Scientist: The target is a DUF6916 family protein from Gammaproteobacteria, possibly just one domain of it. The binder is a nanobody, and both chains are numbered sequentially.

Target: MAELPTHAAFESQLNNTFEVQYDPEKPPEILTLKHISEISSIGGGFAGYGMTFVAPLAEGYLMQKQWPMKNDTLGEFSLFLVPGGPKEDSFEYNATLTFKQS

Starting nanobody: QVQLQESGGGLVQAGGSLRLSCAASEHIPGIKFVGWFRQAPGKEREFVAAINVNTGITYYADSVKGRFTISRDNAKRTQYLQMSSLKPEDTAVYYCAADAPPPGDDSGIMHFYWGQGTQVTVSS

Co-folded model of the target and the binder:
Amino acid sequence: MAELPTHAAFESQLNNTFEVQYDPEKPPEILTLKHISEISSIGGGFAGYGMTFVAPLAEGYLMQKQWPMKNDTLGEFSLFLVPGGPKEDSFEYNATLTFKQS
Amino acid sequence: QVQLQESGGGLVQAGGSLRLSCAASEHIPGIKFVGWFRQAPGKEREFVAAINVNTGITYYADSVKGRFTISRDNAKRTQYLQMSSLKPEDTAVYYCAADAPPPGDDSGIMHFYWGQGTQVTVSS
């Protein structure tokens, strides 16, 4: 499996786009990273942070699952995206990353 | 094929209240979000409110937050939009919405499906 980008790497891509190719015969979904939280302790020796991605509100959205993603700077990786729902003219997705503090 | 049927629209004076209902004709496997959109004459359809049928978490457009309340009765497959403190700017056709995977599509995309709409007119 490819390693995930770091928090700093994702933070560098705030307001930049990420592609999800859900169907190889269709255009990818284009997500924009709109929010990334600070890293915080969540107990048990673990830390985490959250990200909010948005896509234009359209006729469809990505269901909750682990999605392969591509960003021009960060390359390819996978994130578990949770559809957060429609808002105004967009659809939000949340990703929460947890990791063991070393 | 699942059909969504809105009801409860009508004419009301500013400051008044209305309660919209929307029922699905049958169960929608994989349903996650249901909600309401609206379209005023000459404008694009805009989001109003949504609720996650599994978690109960609600979502509102900024323009209606604090005045509208969405709720869901899963046993009846019905969502409700309680509209209070109505303004002339709330005048629109209100569309019930629900999601489902497209028939025969296993890519993991979900699509929103719309009802026929119910007119809400708020007079000043």
């Amino acid at each position: 499996m490819a390693e995930l980008p770091t928090h700093a790497a994702f933070e560098s891509q705030l307001n930049n786009t990420f592609e999800v190719q859900y169907d190889p015969e269709k255009p990818p979904e284009i997500l924009t990273l709109k929010h990334i939280s600070e890293i915080s302790s969540i107990g048990g020796g673990f830390a985490g942070y959250g990200m909010t991605f948005v896509a234009p509100l359209a006729e469809g959205y990505l269901m909750q699952k682990q999605w392969p993603m591509k960003n021009d700077t960060l390359g390819e990786f996978s994130l578990f995206l949770v559809p957060g729902g429609p808002k105004e003219d967009s659809f939000e997705y949340n990703a929460t990353l947890t990791f063991k503090q070393s | 094929q699942v059909q969504l049927q809105e009801s409860g629209g009508g004419l009301v004076q500013a400051g008044g209240s209305l309660r919209l209902s929307c029922a699905a004709s049958e169960h929608i496997p994989g349903i996650k979000f249901v909600g309401w959109f609206r379209q005023a004459p000459g404008k694009e359809r805009e989001f109003v409110a949504a609720i996650n049928v599994n978690t109960g978490i609600t979502y509102y457009a900024d323009s209606v937050k604090g005045r509208f309340t969405i709720s869901r009765d899963n046993a009846k497959r019905t969502q409700y939009l309680q509209m209070s403190s109505l303004k002339p700017e709330d005048t629109a056709v209100y569309y019930c919405a629900a999601d489902a995977p497209p028939p025969g599509d296993d890519s993991g995309i979900m699509h929103f499906y719309w009802g026929q709409g119910t007119q809400v007119t708020v007079s000043s």

Where is the site?

Colleague: It centers on the target's strand around Y61, flanked by Y22 and by the stretch from P83 to F91. The structures and effects on binding here are a model's predictions, presumably sensible but not measured.

Scientist: The first trial is F112P, in the nanobody's CDR3. F112 lies against target Y61 and makes a backbone hydrogen bond with target E59.

Colleague: That is expected to hurt, and no reliable binding mode emerges. Proline lacks both an aromatic ring and a backbone NH, and either loss could matter.

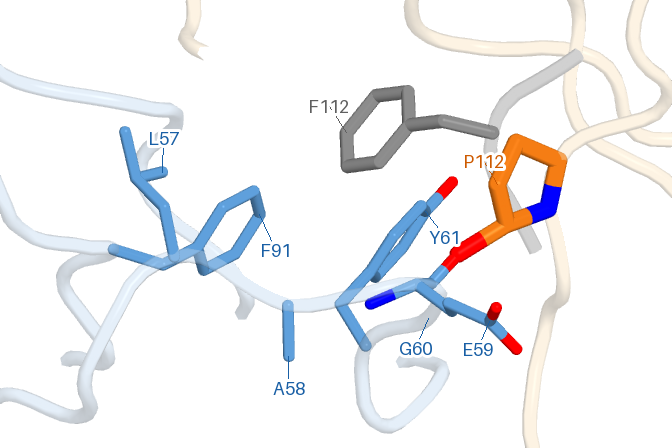
F112P near target E59 and Y61, with the old side chain gray, the new one orange and target residues blue. Dashes in these pictures mark polar contacts in a single prediction; the description keeps to bonds found in a majority of the models.

Scientist: What about I109E with F112L? I109, also in CDR3, touches target Y22, Y61 and L62.

Colleague: The predicted effect is negative, with the placement uncertain. A charge may suit that hydrophobic patch poorly, but the two mutations can't be separated here.

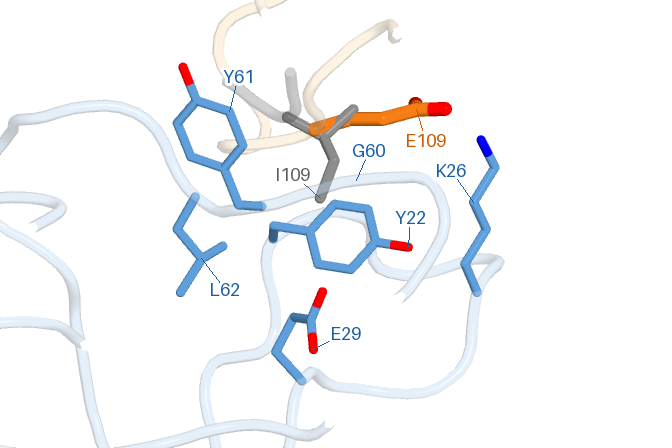
I109E, overlaid on the earlier pose, near target Y22, Y61 and L62.

Scientist: And D99F? This CDR3 aspartate touches target Y61 and hydrogen-bonds to it.

Colleague: It is predicted to destabilize the complex, leaving no dependable pose. Phenylalanine is bulkier and cannot make that bond, which may be why.

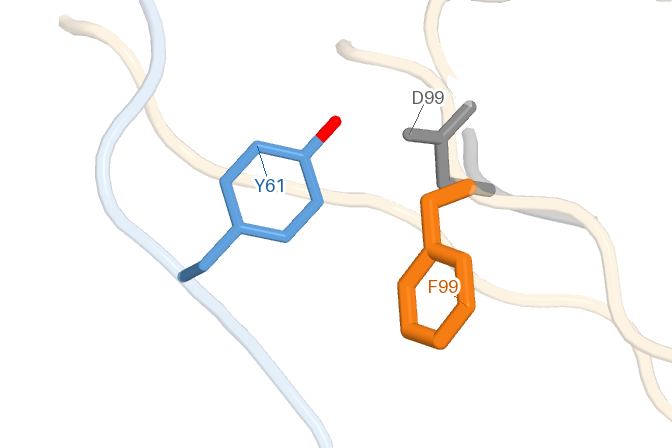
D99F, overlaid on the earlier pose, beside target Y61.

Scientist: In CDR1, F33 rests against target Y61, P83, G84, G85 and F91. What does F33V do?

Colleague: It is expected to hurt, and the model cannot place the nanobody with confidence. Valine may be too short to bridge those residues in this design.

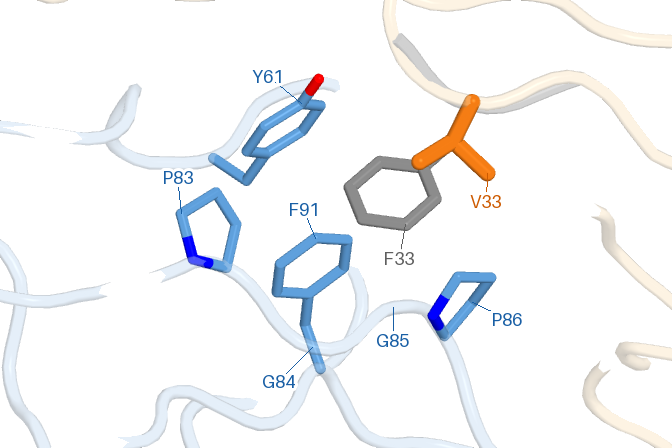
F33V, overlaid on the earlier pose, near target Y61, P83 and F91.

Scientist: Suppose F33W, D99E and F112G come together. All three original residues touch target Y61.

Colleague: The predicted effect is negative, again without a trustworthy pose. Two side chains around that tyrosine grow and another disappears, so no single cause stands out.

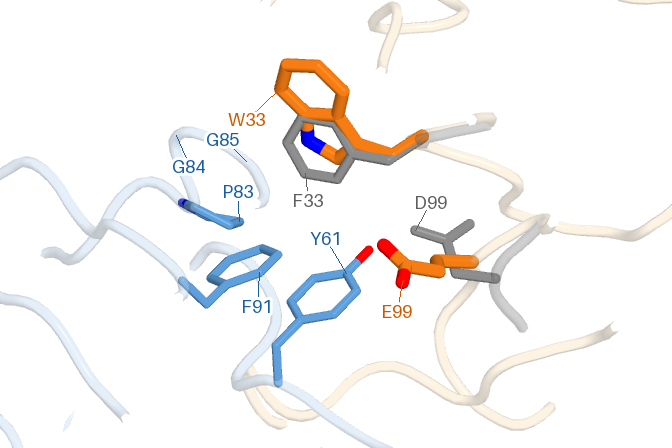
F33W and D99E, overlaid on the earlier pose, near target Y61 and F91.

Scientist: How about A50Y in CDR2, where alanine touches target P86?

Colleague: This is predicted to stabilize the complex, and it becomes the working design. Tyrosine covers target G85 and P86 and hydrogen-bonds to the G84 backbone, while nanobody Y59 loses its bond there. The broader contact probably helps, since glycines leave the backbone accessible.

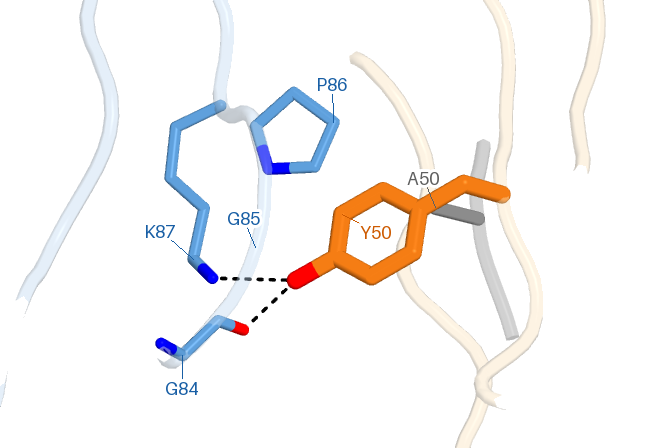
A50Y beside target G84, G85 and P86.

Scientist: On that background, I109 touches target Y22 and Y61. What happens with I109Y?

Colleague: The prediction is essentially unchanged, so the working design stays. Tyrosine keeps both contacts and reaches target G60, hydrogen-bonding to its backbone. Those additions bring no evident gain.

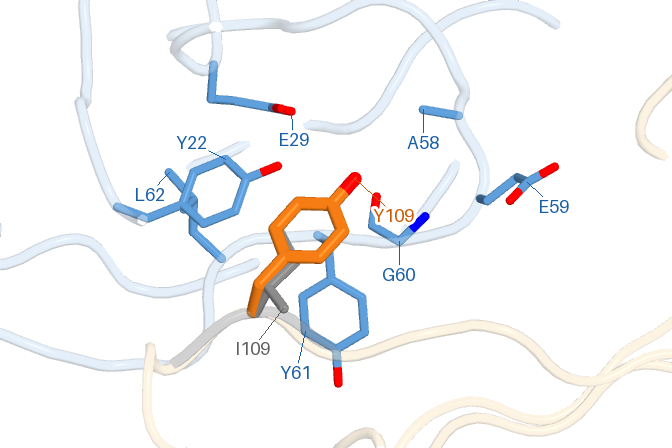
I109Y near target Y22, G60 and Y61.

Scientist: And G108Y? The glycine makes a backbone hydrogen bond with target M63.

Colleague: Expect it to hurt badly. No convincing pose is found, perhaps because this version of CDR3 has trouble accommodating a ring there.

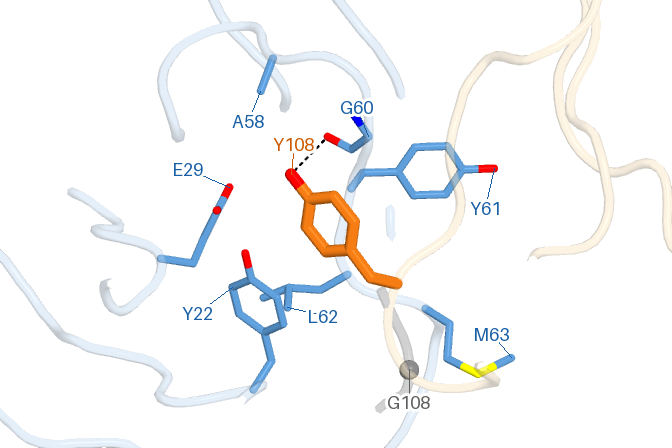
G108Y near target Y22, L62 and M63.

Scientist: What if G108Y comes with I109Y and M110V? M110 touches target Y61 and M63, and pairs with the Y61 backbone.

Colleague: The predicted effect is about neutral, and the working design stands. Y108 keeps its backbone bond and meets target M63, K65 and W67. Y109 bonds to target G60, and V110 retains methionine's contacts. Nanobody K32 switches from target Q64 to the P83 backbone. Apparently the neighbors determine whether a ring at 108 is tolerated.

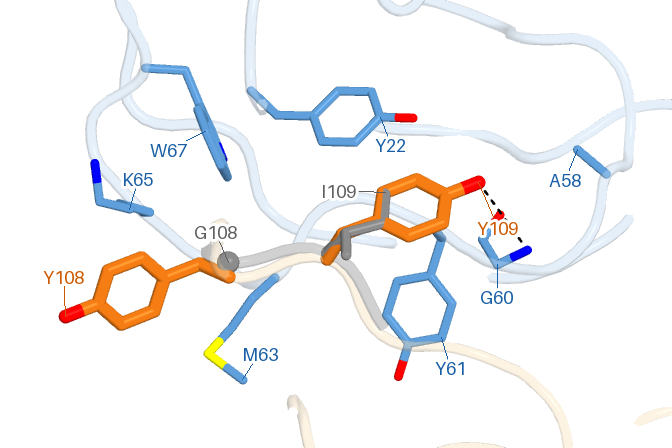
I109Y and G108Y near target Y22, G60, M63, K65 and W67.

Scientist: Now F33D. In the working design, that ring spans target Y61, P83 through P86, and F91.

Colleague: The complex is predicted to be destabilized. Aspartate only grazes target Y61, and nanobody K32 loses its bond to target Q64, though F47 and S107 gain hydrogen bonds. Trading broad contact for a charge near nonpolar residues may be the cost.

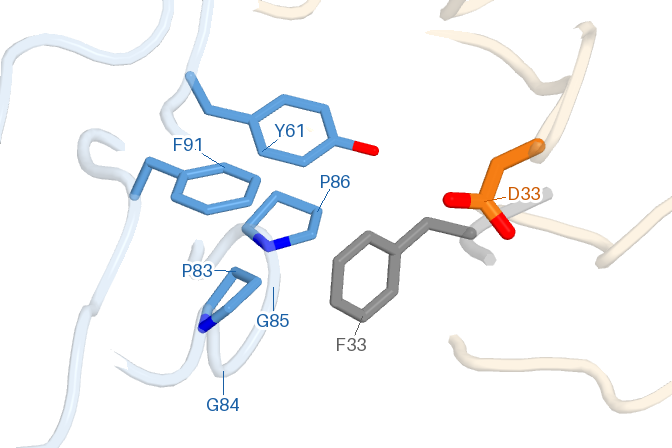
F33D near target Y61, P86 and F91.

Scientist: What about G108Y and M110V, with I109 left in place? Both old residues pair with the target's strand backbone.

Colleague: Together they are expected to hurt. The backbone bonds survive and Y108 meets target Y22 and W67, but nanobody S107 loses target Y22 and F112 loses target F91. Since the version including I109Y is neutral, that tyrosine seems to compensate in this setting.

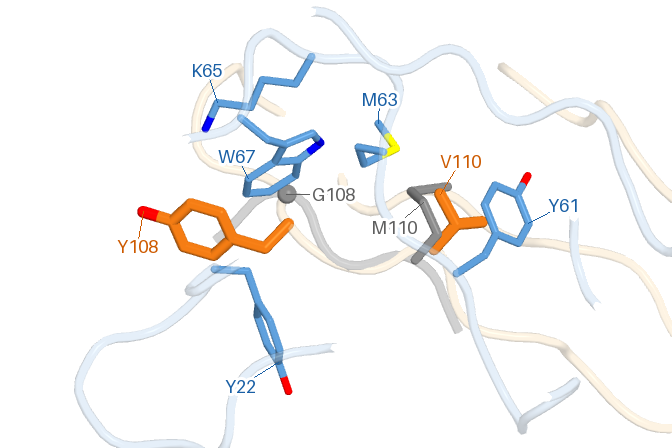
G108Y and M110V near target Y22, Y61, M63 and W67.

Scientist: And F112L alone? Here F112 touches target Y61, P86 and F91, besides its backbone bond with E59.

Colleague: The predicted effect is negative, and the pose is uncertain. Leucine is hydrophobic and can still make backbone bonds, so the ring's size and flat shape probably matter.

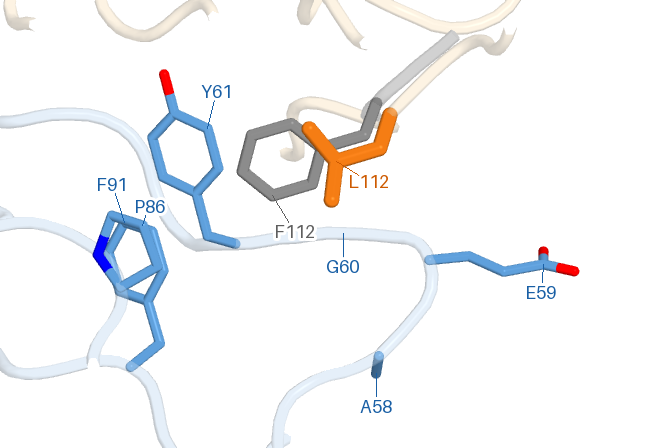
F112L near target Y61, P86 and F91.

Scientist: Consider Y50S, I109Y and H111K. Y50 covers target G85 and P86 and bonds to G84, I109 meets target Y22 and Y61, and H111 only brushes target E59 and G60.

Colleague: The set is expected to help and becomes the working design. S50 touches target P86 and hydrogen-bonds to its backbone, while Y109 adds the bond to target G60. K111 remains peripheral, though its charge might complement target E59. I109Y alone was neutral, and no one mutation can take the credit.

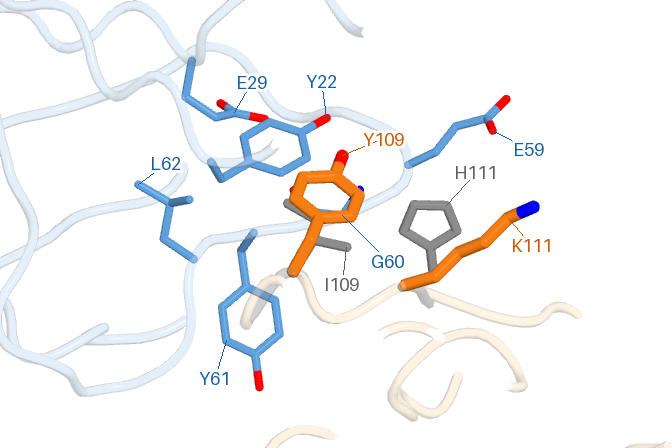
I109Y and H111K near target Y22, E59, G60 and Y61.

Scientist: What of F33N with M110V? F33 still spans the patch from target Y61 to F91, and M110 lies against target Y61 and M63.

Colleague: They are predicted to stabilize the complex, and both carry forward. V110 keeps the same contacts, while N33 scarcely reaches target Y61. Framework residues F37, E44 and E46 gain contacts with target P86, D89 and E88, respectively, as K32 and F47 lose some. Valine's preference for strands or a slight reseating could contribute, but the contacts don't explain why losing F33 is tolerated now.

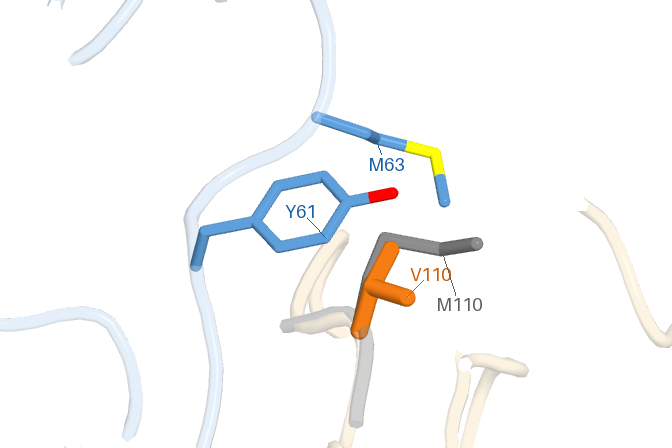
M110V beside target Y61 and M63.

Scientist: And reversing two mutations, with Y109I and V110M? Y109 touches target Y22, G60 and Y61 and bonds to G60, while V110 meets target Y61 and M63.

Colleague: The predicted effect is strongly negative. I109 touches target Y22, E29 and Y61 but loses G60, and M110 keeps valine's contacts. Nanobody D105 also comes near target D23, a like charge. The Y109 and V110 pair may matter more once F33 is gone.

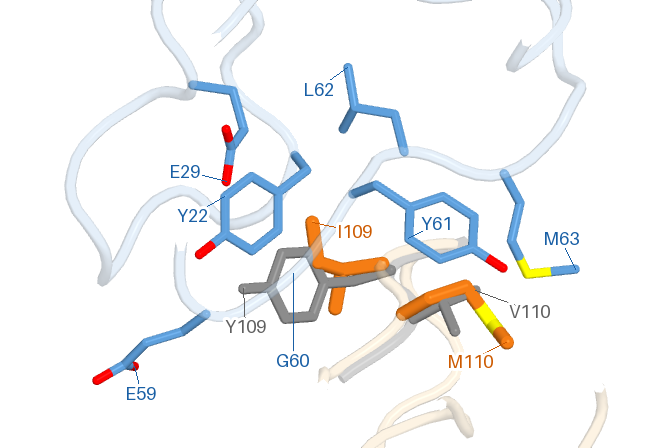
Y109I and V110M near target Y22, G60, Y61 and M63.

Scientist: How about Y109E with F112M? Y109 sits as before, and F112 touches target E59, G60, Y61 and F91.

Colleague: That is expected to hurt severely, with no credible pose. Both rings flanking target Y61 disappear and a charge arrives, any of which could contribute.

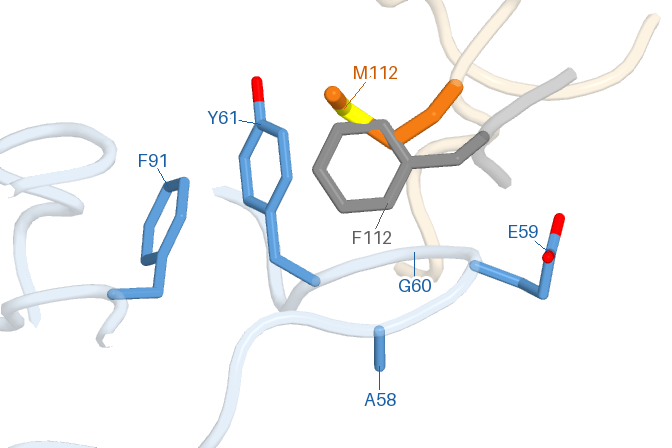
F112M near target E59, G60, Y61 and F91.

Scientist: Which design comes out best overall?

Colleague: The one carrying F33N, A50S, I109Y, M110V and H111K. It is predicted to bind far better than the start, with a confidently modelled interface.

Its sequence: QVQLQESGGGLVQAGGSLRLSCAASEHIPGIKNVGWFRQAPGKEREFVASINVNTGITYYADSVKGRFTISRDNAKRTQYLQMSSLKPEDTAVYYCAADAPPPGDDSGYVKFYWGQGTQVTVSS

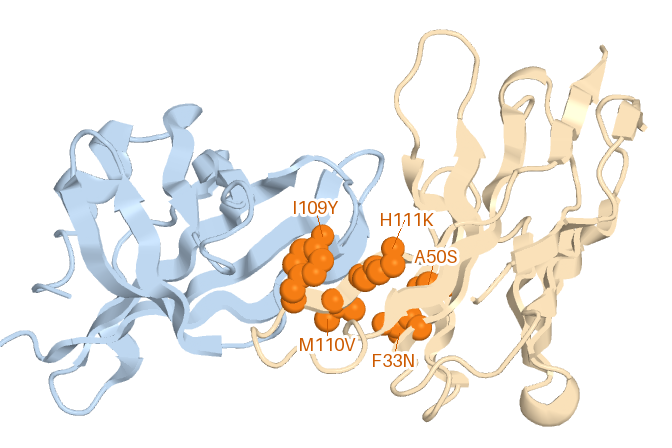
The whole final complex, with the target pale blue, the nanobody pale orange and side chains that differ from the start as orange spheres.

Scientist: So what does this target want from a binder?

Colleague: The predictions favor a CDR3 that pairs backbone to backbone with target M63, Y61 and E59, through nanobody positions 108, 110 and 112. Around target Y61, they favor phenylalanine at 112, a hydrogen-bonding aspartate at 99, and tyrosine at 109 together with valine at 110. Framework F37 and F47 supply hydrophobic contact with target P86. Position 50 accepts tyrosine or serine, each able to bond to the target's backbone, while asparagine at 33 and lysine at 111 have support only in combination.

They disfavor replacing F112 or D99, valine or aspartate at 33, and bulk at 108 without accommodating neighbors. Glutamate at 109 also looks risky, though it only appears alongside the loss of F112.